# Fitting a nanobody to the helices of RidA

A tryptophan on one of the target's helices offered a broad aromatic surface, and all three binding loops of the starting nanobody leaned against it. The target was the enamine deaminase RidA from an unclassified member of the Acidobacteriota. Every structure and every change in binding described here was predicted by computation, not measured.

Target sequence: MKKTTTLLLLVLVTVAPVAAQKLEKINPPGLSKPASGTYTQIVRAGKLLFIAGQTATNSEGKVVGPGMKEQVDQVFANLLTALKSQGADFSQVVKMTTYVTSISEFRAPDVAAVRARWVGSSPPANTLVQIQQLADPAYKVEIEATAVLP

Starting nanobody: QWQLVESGGGLVQAGGSLRLSCTASGFTFSIYLMGWYRQTAGNEREWVAFITFVGATFYADSVKGRFTISRDNAKNTVYLQMNSLKPEDTAVYYCAAETAGSEGKSDSKYKYWGQGTPVTVSS

Structure prediction before any mutation:
């Protein structure tokens, strides 16, 4: 009598748990701290940086301006301060959302020149919208940004 | 060819003042972000201050209220006025001309450094 040996192949399927993404919530040096404590300037999720909307406030929490040119310059400098605190610069920014109280002021030649110096020849994705008012009536511009770290 | 040349460093007593200067040549100074950095032995270079194209200024917390950055585009010069100096301010101070990284490059090749000027604050 021939004995037939059936080899049973047991396939062990393991489901490894997905490790929770560590979130780092950071108020970097050089930016004003949120007075209300209701938001954080930067949230880092692995290689992603989420930067809270930057306004025309200096590191002492005072509004600069009153002109759009000075405010745009301050907002971009605040974004750069946030990026540099995480070892990044504007080359890692993938998306901006730009809120202004006046598109015509934002597109004026002197303001456009400042924007071009900050954004350069390889700009990130952007949304530009005109809104009625920002959180403080003195703000003319606010920009939030998302970056991908190297 | 471009150059950044720092000057004004030296030995000063605690509580004293120094004014550093950095003169640029060989490029259009007015379109660069200008900054000051410092380095102590065995440590990484640390940011101190910077000034934008339009003149907005930023300071590290350790120097805020004591140091003032300014620029004179007609003289191609950036300054660092250092008041109320402490022994902890002892370092080699470097001027930098930099872009925001906005040309789509993440490499430090687009940050230009001076040679450094040593500052010693004695107690």
């Amino acid at each position: 009598m021939k004995k037939t040996t059936t080899l049973l192949l047991l396939v062990l399927v393991t489901v490894a748990p997905v490790a929770a993404q560590k979130l780092e919530k950071i108020n970097p040096p050089g930016l004003s701290k949120p007075a209300s404590g209701t938001y954080t300037q930067i949230v880092r999720a692995g290689k992603l940086l989420f930067i809270a909307g930057q306004t025309a406030t200096n590191s002492e929490g005072k509004v600069v301006g009153p002109g759009m040119k000075e405010q745009v310059d301050q907002v971009f400098a605040n974004l750069l301060t946030a990026l540099k605190s995480q070892g990044a610069d504007f080359s890692q920014v993938v998306k901006m959302t730009t809120y202004v109280t006046s598109i015509s002021e934002f597109r004026a030649p002197d303001v456009a020149a400042v924007r071009a110096r900050w954004v350069g020849s390889s700009p990130p994705a952007n949304t530009l919208v005109q809104i009625q008012q920002l959180a403080d009536p003195a703000y003319k511009v606010e920009i939030e940004a998302t970056a991908v770290l190297p | 060819q471009w150059q950044l040349v720092e000057s004004g460093g030296g030995l000063v007593q605690a509580g004293g003042s120094l004014r550093l200067s950095c003169t640029a040549s060989g490029f259009t100074f007015s379109i660069y972000l200008m900054g000051w950095y410092r380095q102590t032995a065995g440590n990484e270079r640390e940011w101190v201050a910077f000034i934008t194209f339009v003149g907005a200024t930023f300071y590290a917390d350790s120097v805020k209220g004591r140091f003032t950055i300014s620029r004179d585009n007609a003289k191609n010069t950036v300054y660092l006025q250092m008041n109320s100096l402490k022994p902890e301010d002892t370092a080699v101070y470097y001027c930098a001309a930099e872009t925001a990284g906005s040309e789509g490059k993440s490499d430090s090749k687009y940050k230009y450094w001076g040679q450094g000027t040593p500052v010693t604050v004695s107690s």

Numbering runs sequentially along each chain and follows no antibody scheme. Besides that tryptophan, Trp118, the site included target Asp73, hydrogen-bonded to binder Thr52, and target Lys84, salt-bridged to binder Glu98. Each mutant was made from the best design so far and compared with it.

## The loops around target Trp118 and Phe90

When S106D was modeled, the complex with the target was destabilized. Binder Ser106, in CDR3, had only grazed target Asp89, Ser91 and Gln92, and the mutant could not be placed reliably. Repulsion between the new carboxylate and Asp89 is plausible, but such faint contacts do not settle the cause.

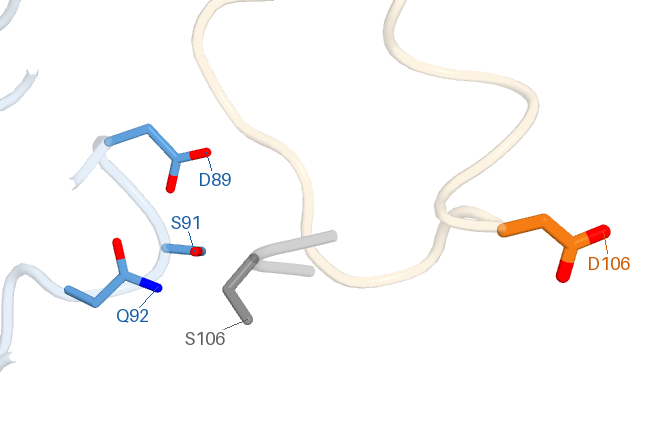
S106D laid onto the earlier design's pose, with the old side chain gray, the new one orange, and target Asp89, Ser91 and Gln92 blue. Throughout, dashed lines are the polar contacts of just the one model drawn; a bond that most other predictions lack is treated as absent in the text.

The F53L substitution was about neutral for predicted affinity. In CDR2, Phe53 had rested against target Arg117 and Trp118. With leucine the binder took a different pose, in which this residue met target Lys69, Asp73 and Val114 and hydrogen-bonded to Asp73 through its backbone. The new contacts may have offset the lost ones, and Phe53 stayed.

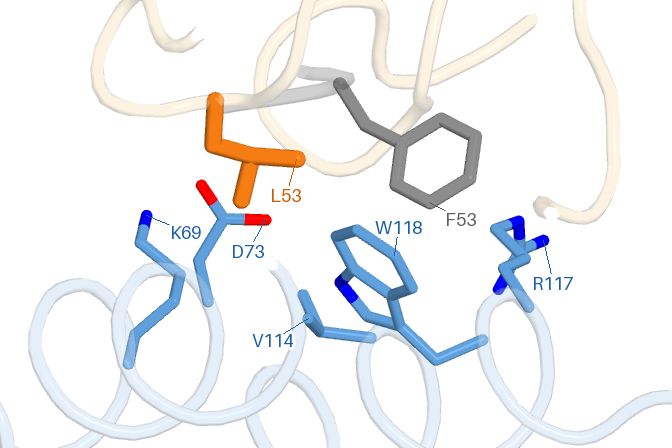
F53L with target Lys69, Asp73, Val114, Arg117 and Trp118.

The binder was altered by A100Y, and its predicted grip loosened. Ala100 in CDR3 had nestled among target Leu80, Phe90 and Trp118, with a main-chain hydrogen bond to the backbone of Phe90. No dependable pose emerged for the mutant, perhaps because a tyrosine ring was too large for a space that suited a methyl group.

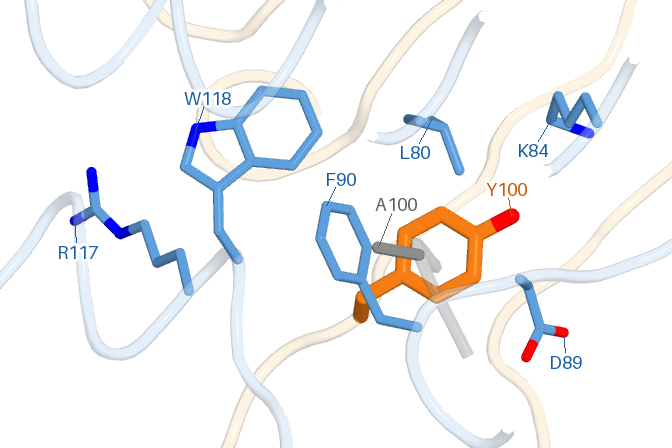
A100Y with target residues including Leu80, Phe90 and Trp118.

## CDR2 and CDR1 along the target helices

Here F58N raised predicted binding by a wide margin. Phe58 in CDR2 had simply leaned on target Ala77. Asparagine hydrogen-bonded to target Gln74, Asn78 and Thr81, and lay against target Ser59 while bonding to its backbone. An amide can both donate and accept hydrogen bonds, which probably suited this polar patch better than a phenyl ring did.

Elsewhere, binder Trp47 gained contact with target Gly30 and binder Ala56 with target Asp73, while binder Ala100 lost its packing against target Leu80 and Phe90. The mutant became the best design so far.

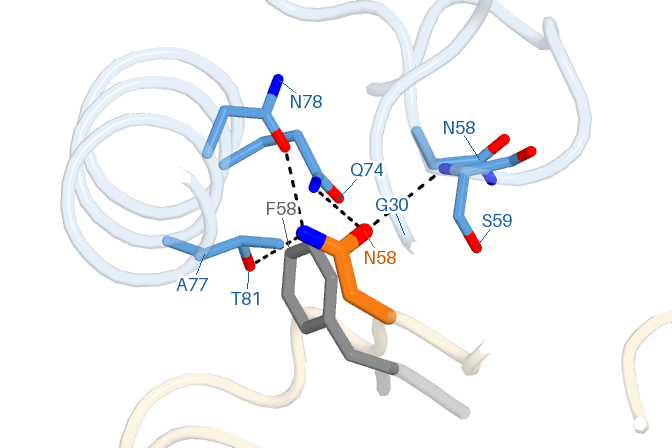
F58N with target residues including Ser59, Gln74, Ala77, Asn78 and Thr81.

Next came L33M, and the resulting binder was predicted to be about as tight as the best design so far. Leu33 in CDR1 had touched target Trp118. Methionine, also hydrophobic but longer, kept that contact and reached target Leu80 as well. The extra reach brought no clear benefit, so leucine was retained.

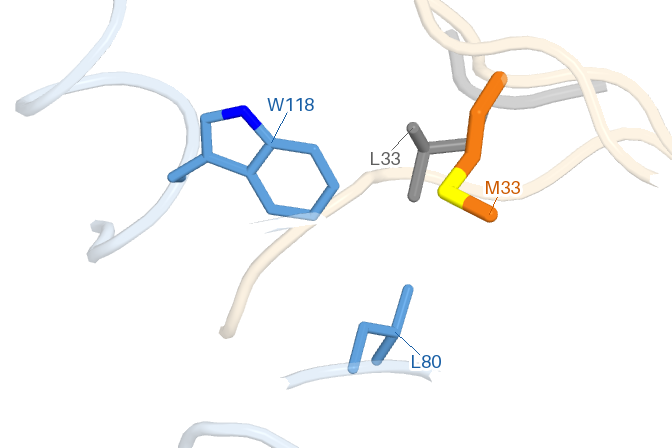
L33M with target Leu80 and Trp118.

Predicted binding with A56H worsened sharply. Ala56 in CDR2 had sat against target Asp73 and Gln74, its backbone hydrogen-bonded to Asp73. Histidine instead lay against target Glu70 and bonded to Asp73 through its side chain, while binder Ala100 regained contact with target Phe90. The ring may have prevented the close backbone approach that alanine allowed.

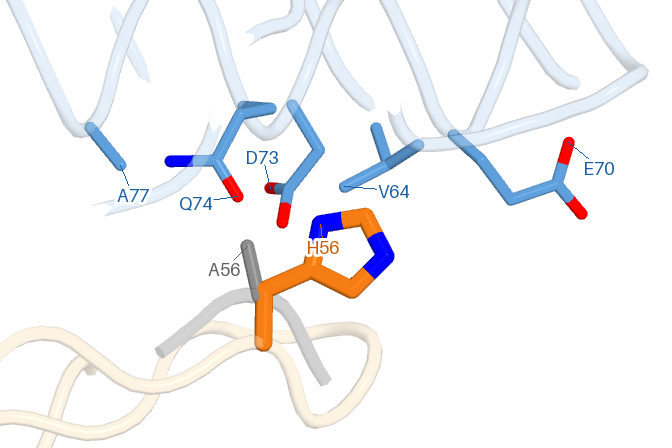
A56H with target residues including Glu70, Asp73 and Gln74.

When N58Y was modeled, the complex was strongly destabilized. The edit removed the binder amide that linked target Ser59, Gln74, Asn78 and Thr81, and no trustworthy arrangement was found for the tyrosine mutant. Loss of that network was the likely cost.

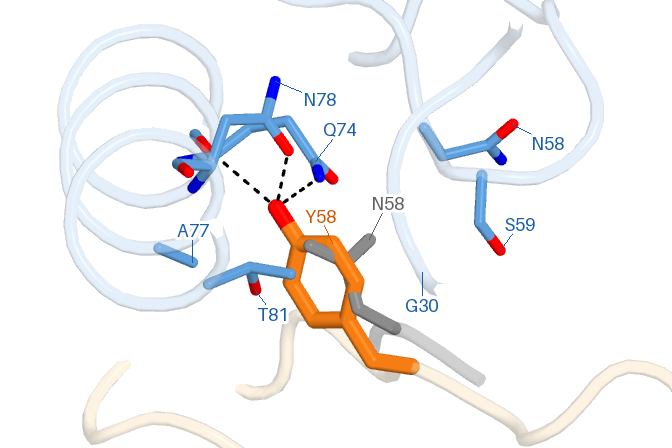
N58Y with target residues including Ser59, Gln74, Asn78 and Thr81.

The V54H substitution greatly reduced predicted affinity. Val54 in CDR2 had fitted against target Asp73 and Val114, which lie on separate helices. The mutant's placement was uncertain, but a larger, more polar ring would plausibly fit poorly where a compact hydrocarbon had been.

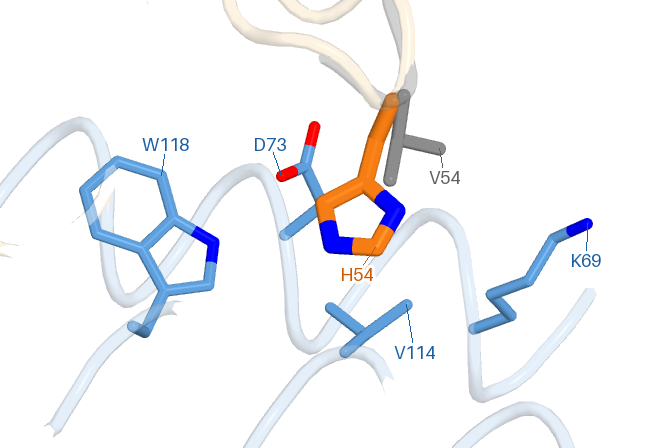
V54H laid onto the earlier design's pose, with target Lys69, Asp73, Val114 and Trp118.

The binder was altered by V54R, and its modeled grip became far looser. Arginine could in principle pair with target Asp73, yet no convincing pose replaced the valine's contacts with Asp73 and Val114. A nearby opposite charge was apparently not enough to accommodate so long a side chain.

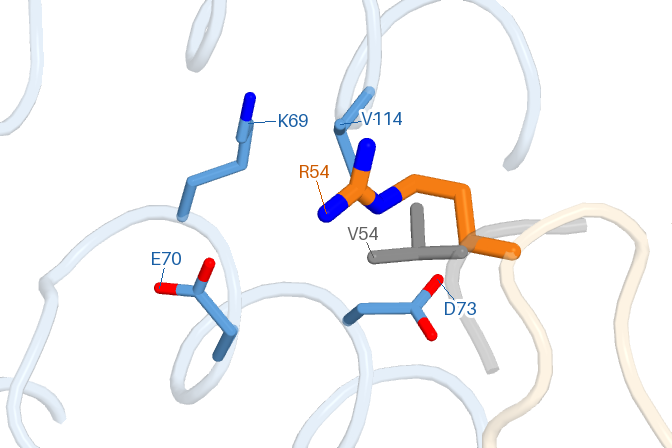
V54R with target Lys69, Glu70, Asp73 and Val114.

## CDR3 beside target Trp118

Here A100P raised predicted binding. In the design carrying F58N, binder Ala100 had rested on target Trp118, and proline kept that contact while adding target Arg117. Proline supplies a little more hydrocarbon without the bulk of tyrosine, and it restricts the backbone, so either packing or a stiffer loop could have helped. The edit was carried forward.

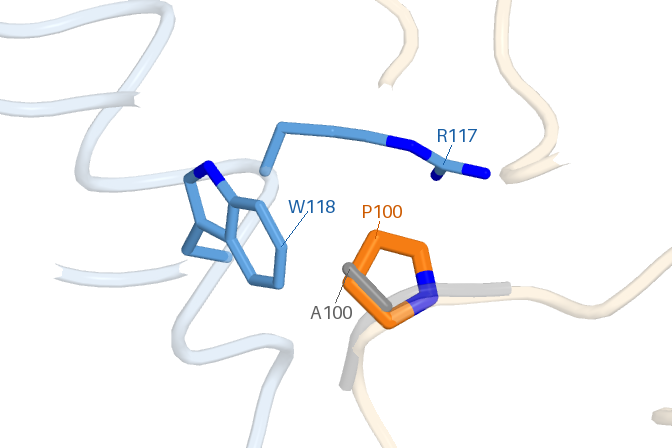
A100P with target Arg117 and Trp118.

## CDR2 from target Asp73 to Thr81

N58Y was then evaluated with Pro100 in place, and the result was a far looser predicted binder than the best design so far. This time the tyrosine could be placed: it touched target Ala77 and hydrogen-bonded to Gln74 and Asn78, but lacked the asparagine's links to Ser59 and Thr81.

Binder Val54 and Pro100 gained contacts, whereas binder Trp47, Phe50 and Phe53 parted from target Gly30, Ala77 and Val114, respectively. A ring at this position seemed to disturb its neighbors even when it carried a polar group.

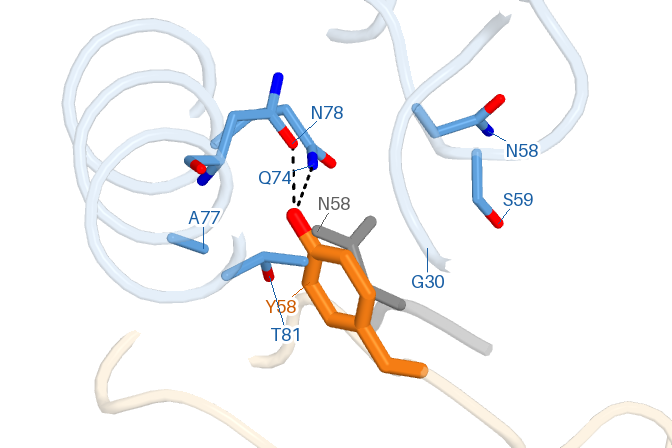
N58Y in the Pro100 design, with target residues including Gln74, Ala77 and Asn78.

Computed binding with V54E worsened greatly. The binder valine had packed against target Asp73 and Val114, and the glutamate mutant had no reliable pose. Repulsion from Asp73 may have contributed, although it could not explain the similar result with arginine.

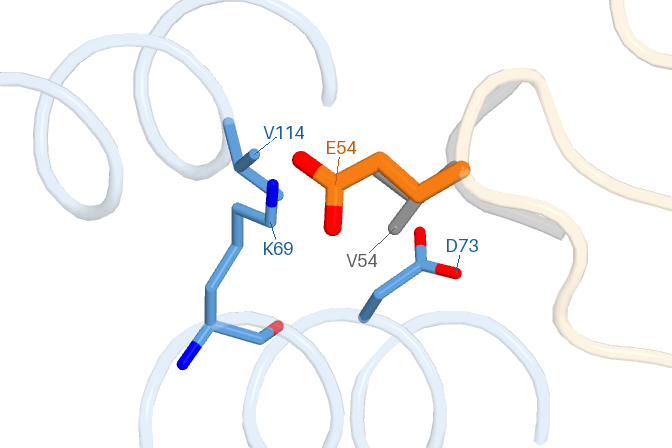
V54E laid onto the earlier design's pose, with target Lys69, Asp73 and Val114.

When V54Q was modeled, the complex was again strongly destabilized. Glutamine is uncharged, yet it too left the binder without a clear placement. Every replacement tried was larger and more polar than valine, which suggested that the space by target Asp73 and Val114 preferred something small and nonpolar. These mutants could not separate size from polarity.

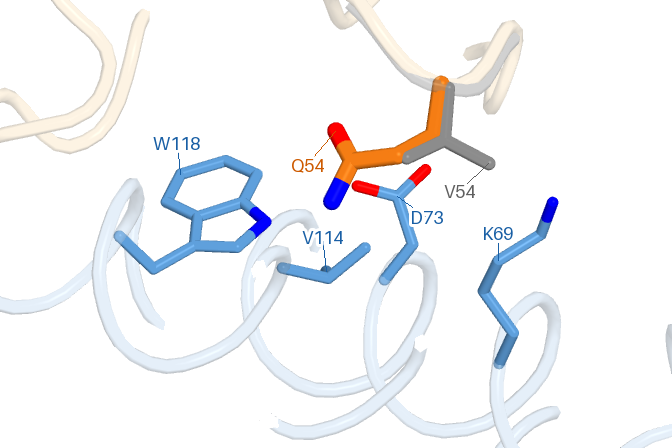
V54Q laid onto the earlier design's pose, with target Lys69, Asp73, Val114 and Trp118.

## CDR3 near target Phe90 and Val119

The G101R substitution enhanced predicted affinity. Gly101 in CDR3 had hardly reached target Arg117 and Trp118. Arginine lay along target Phe90 and hydrogen-bonded to the backbones of Phe90, Val119 and Ser122. Its guanidinium group is a good donor to carbonyl oxygens, which may explain a gain that involved no new salt bridge.

Binder Pro100 also gained a backbone hydrogen bond to target Phe90, as did binder Ser102 to target Asp89. Some packing was lost, including that of Pro100 against target Arg117. This mutant became the best design so far.

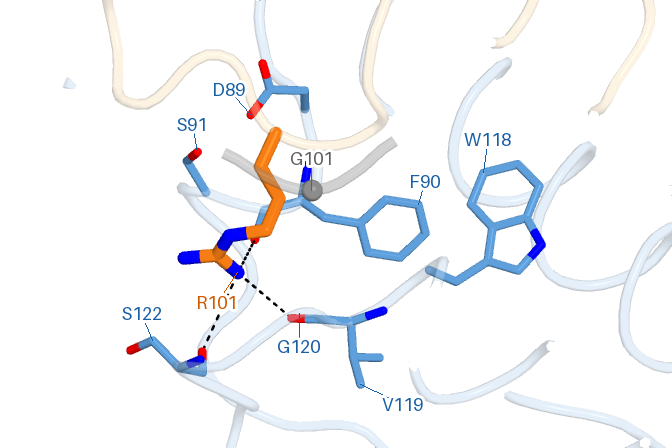
G101R with target residues including Asp89, Phe90, Val119 and Ser122.

## CDR2 beside target Ser59

The binder was altered by N58A, and its predicted grip loosened. Alanine only brushed target Thr81 and made none of the asparagine's hydrogen bonds. Neighboring binder Tyr59 also lost its hold on target Ser59 and Glu60. Avoiding bulk therefore seemed insufficient here, and the amide itself probably mattered. Asparagine stayed.

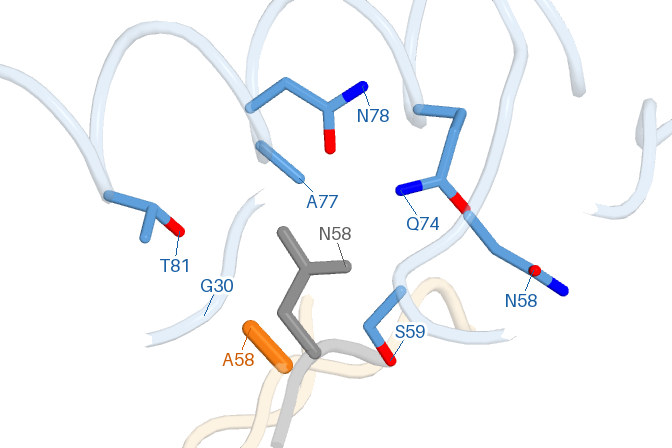
N58A with target residues including Ser59, Gln74, Asn78 and Thr81.

## The whole interface

The best design overall carried F58N/A100P/G101R. It was predicted to bind far better than the start, and its interface was modeled with confidence.

Final nanobody: QWQLVESGGGLVQAGGSLRLSCTASGFTFSIYLMGWYRQTAGNEREWVAFITFVGATNYADSVKGRFTISRDNAKNTVYLQMNSLKPEDTAVYYCAAETPRSEGKSDSKYKYWGQGTPVTVSS

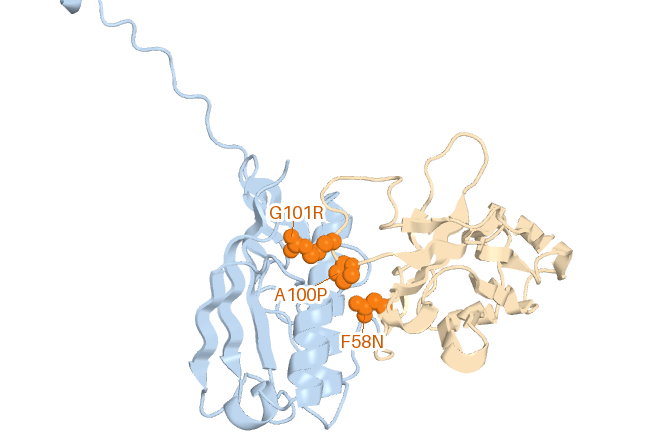
The final complex, with the target pale blue, the binder pale orange and the side chains changed by F58N/A100P/G101R as orange spheres.

Above all, the predictions favored asparagine at binder position 58, where a compact amide could reach target Ser59, Gln74, Asn78 and Thr81. Beside target Asp73, they favored small nonpolar side chains, valine at binder position 54 and alanine at 56. In CDR3, they preferred proline at 100 against target Trp118 and arginine at 101 reaching the target's backbone. Hydrophobic binder residues at 33 and 53 also covered Trp118, and each tolerated the hydrophobic swap tried, though with a changed pose at 53.

The predictions disfavored aromatic rings or alanine at binder position 58, larger polar or charged residues at 54, histidine at 56, tyrosine at 100 and aspartate at 106. On this target, they favored compact side chains where the loops pressed against the helices, and polar ones where hydrogen-bond partners lay within comfortable reach.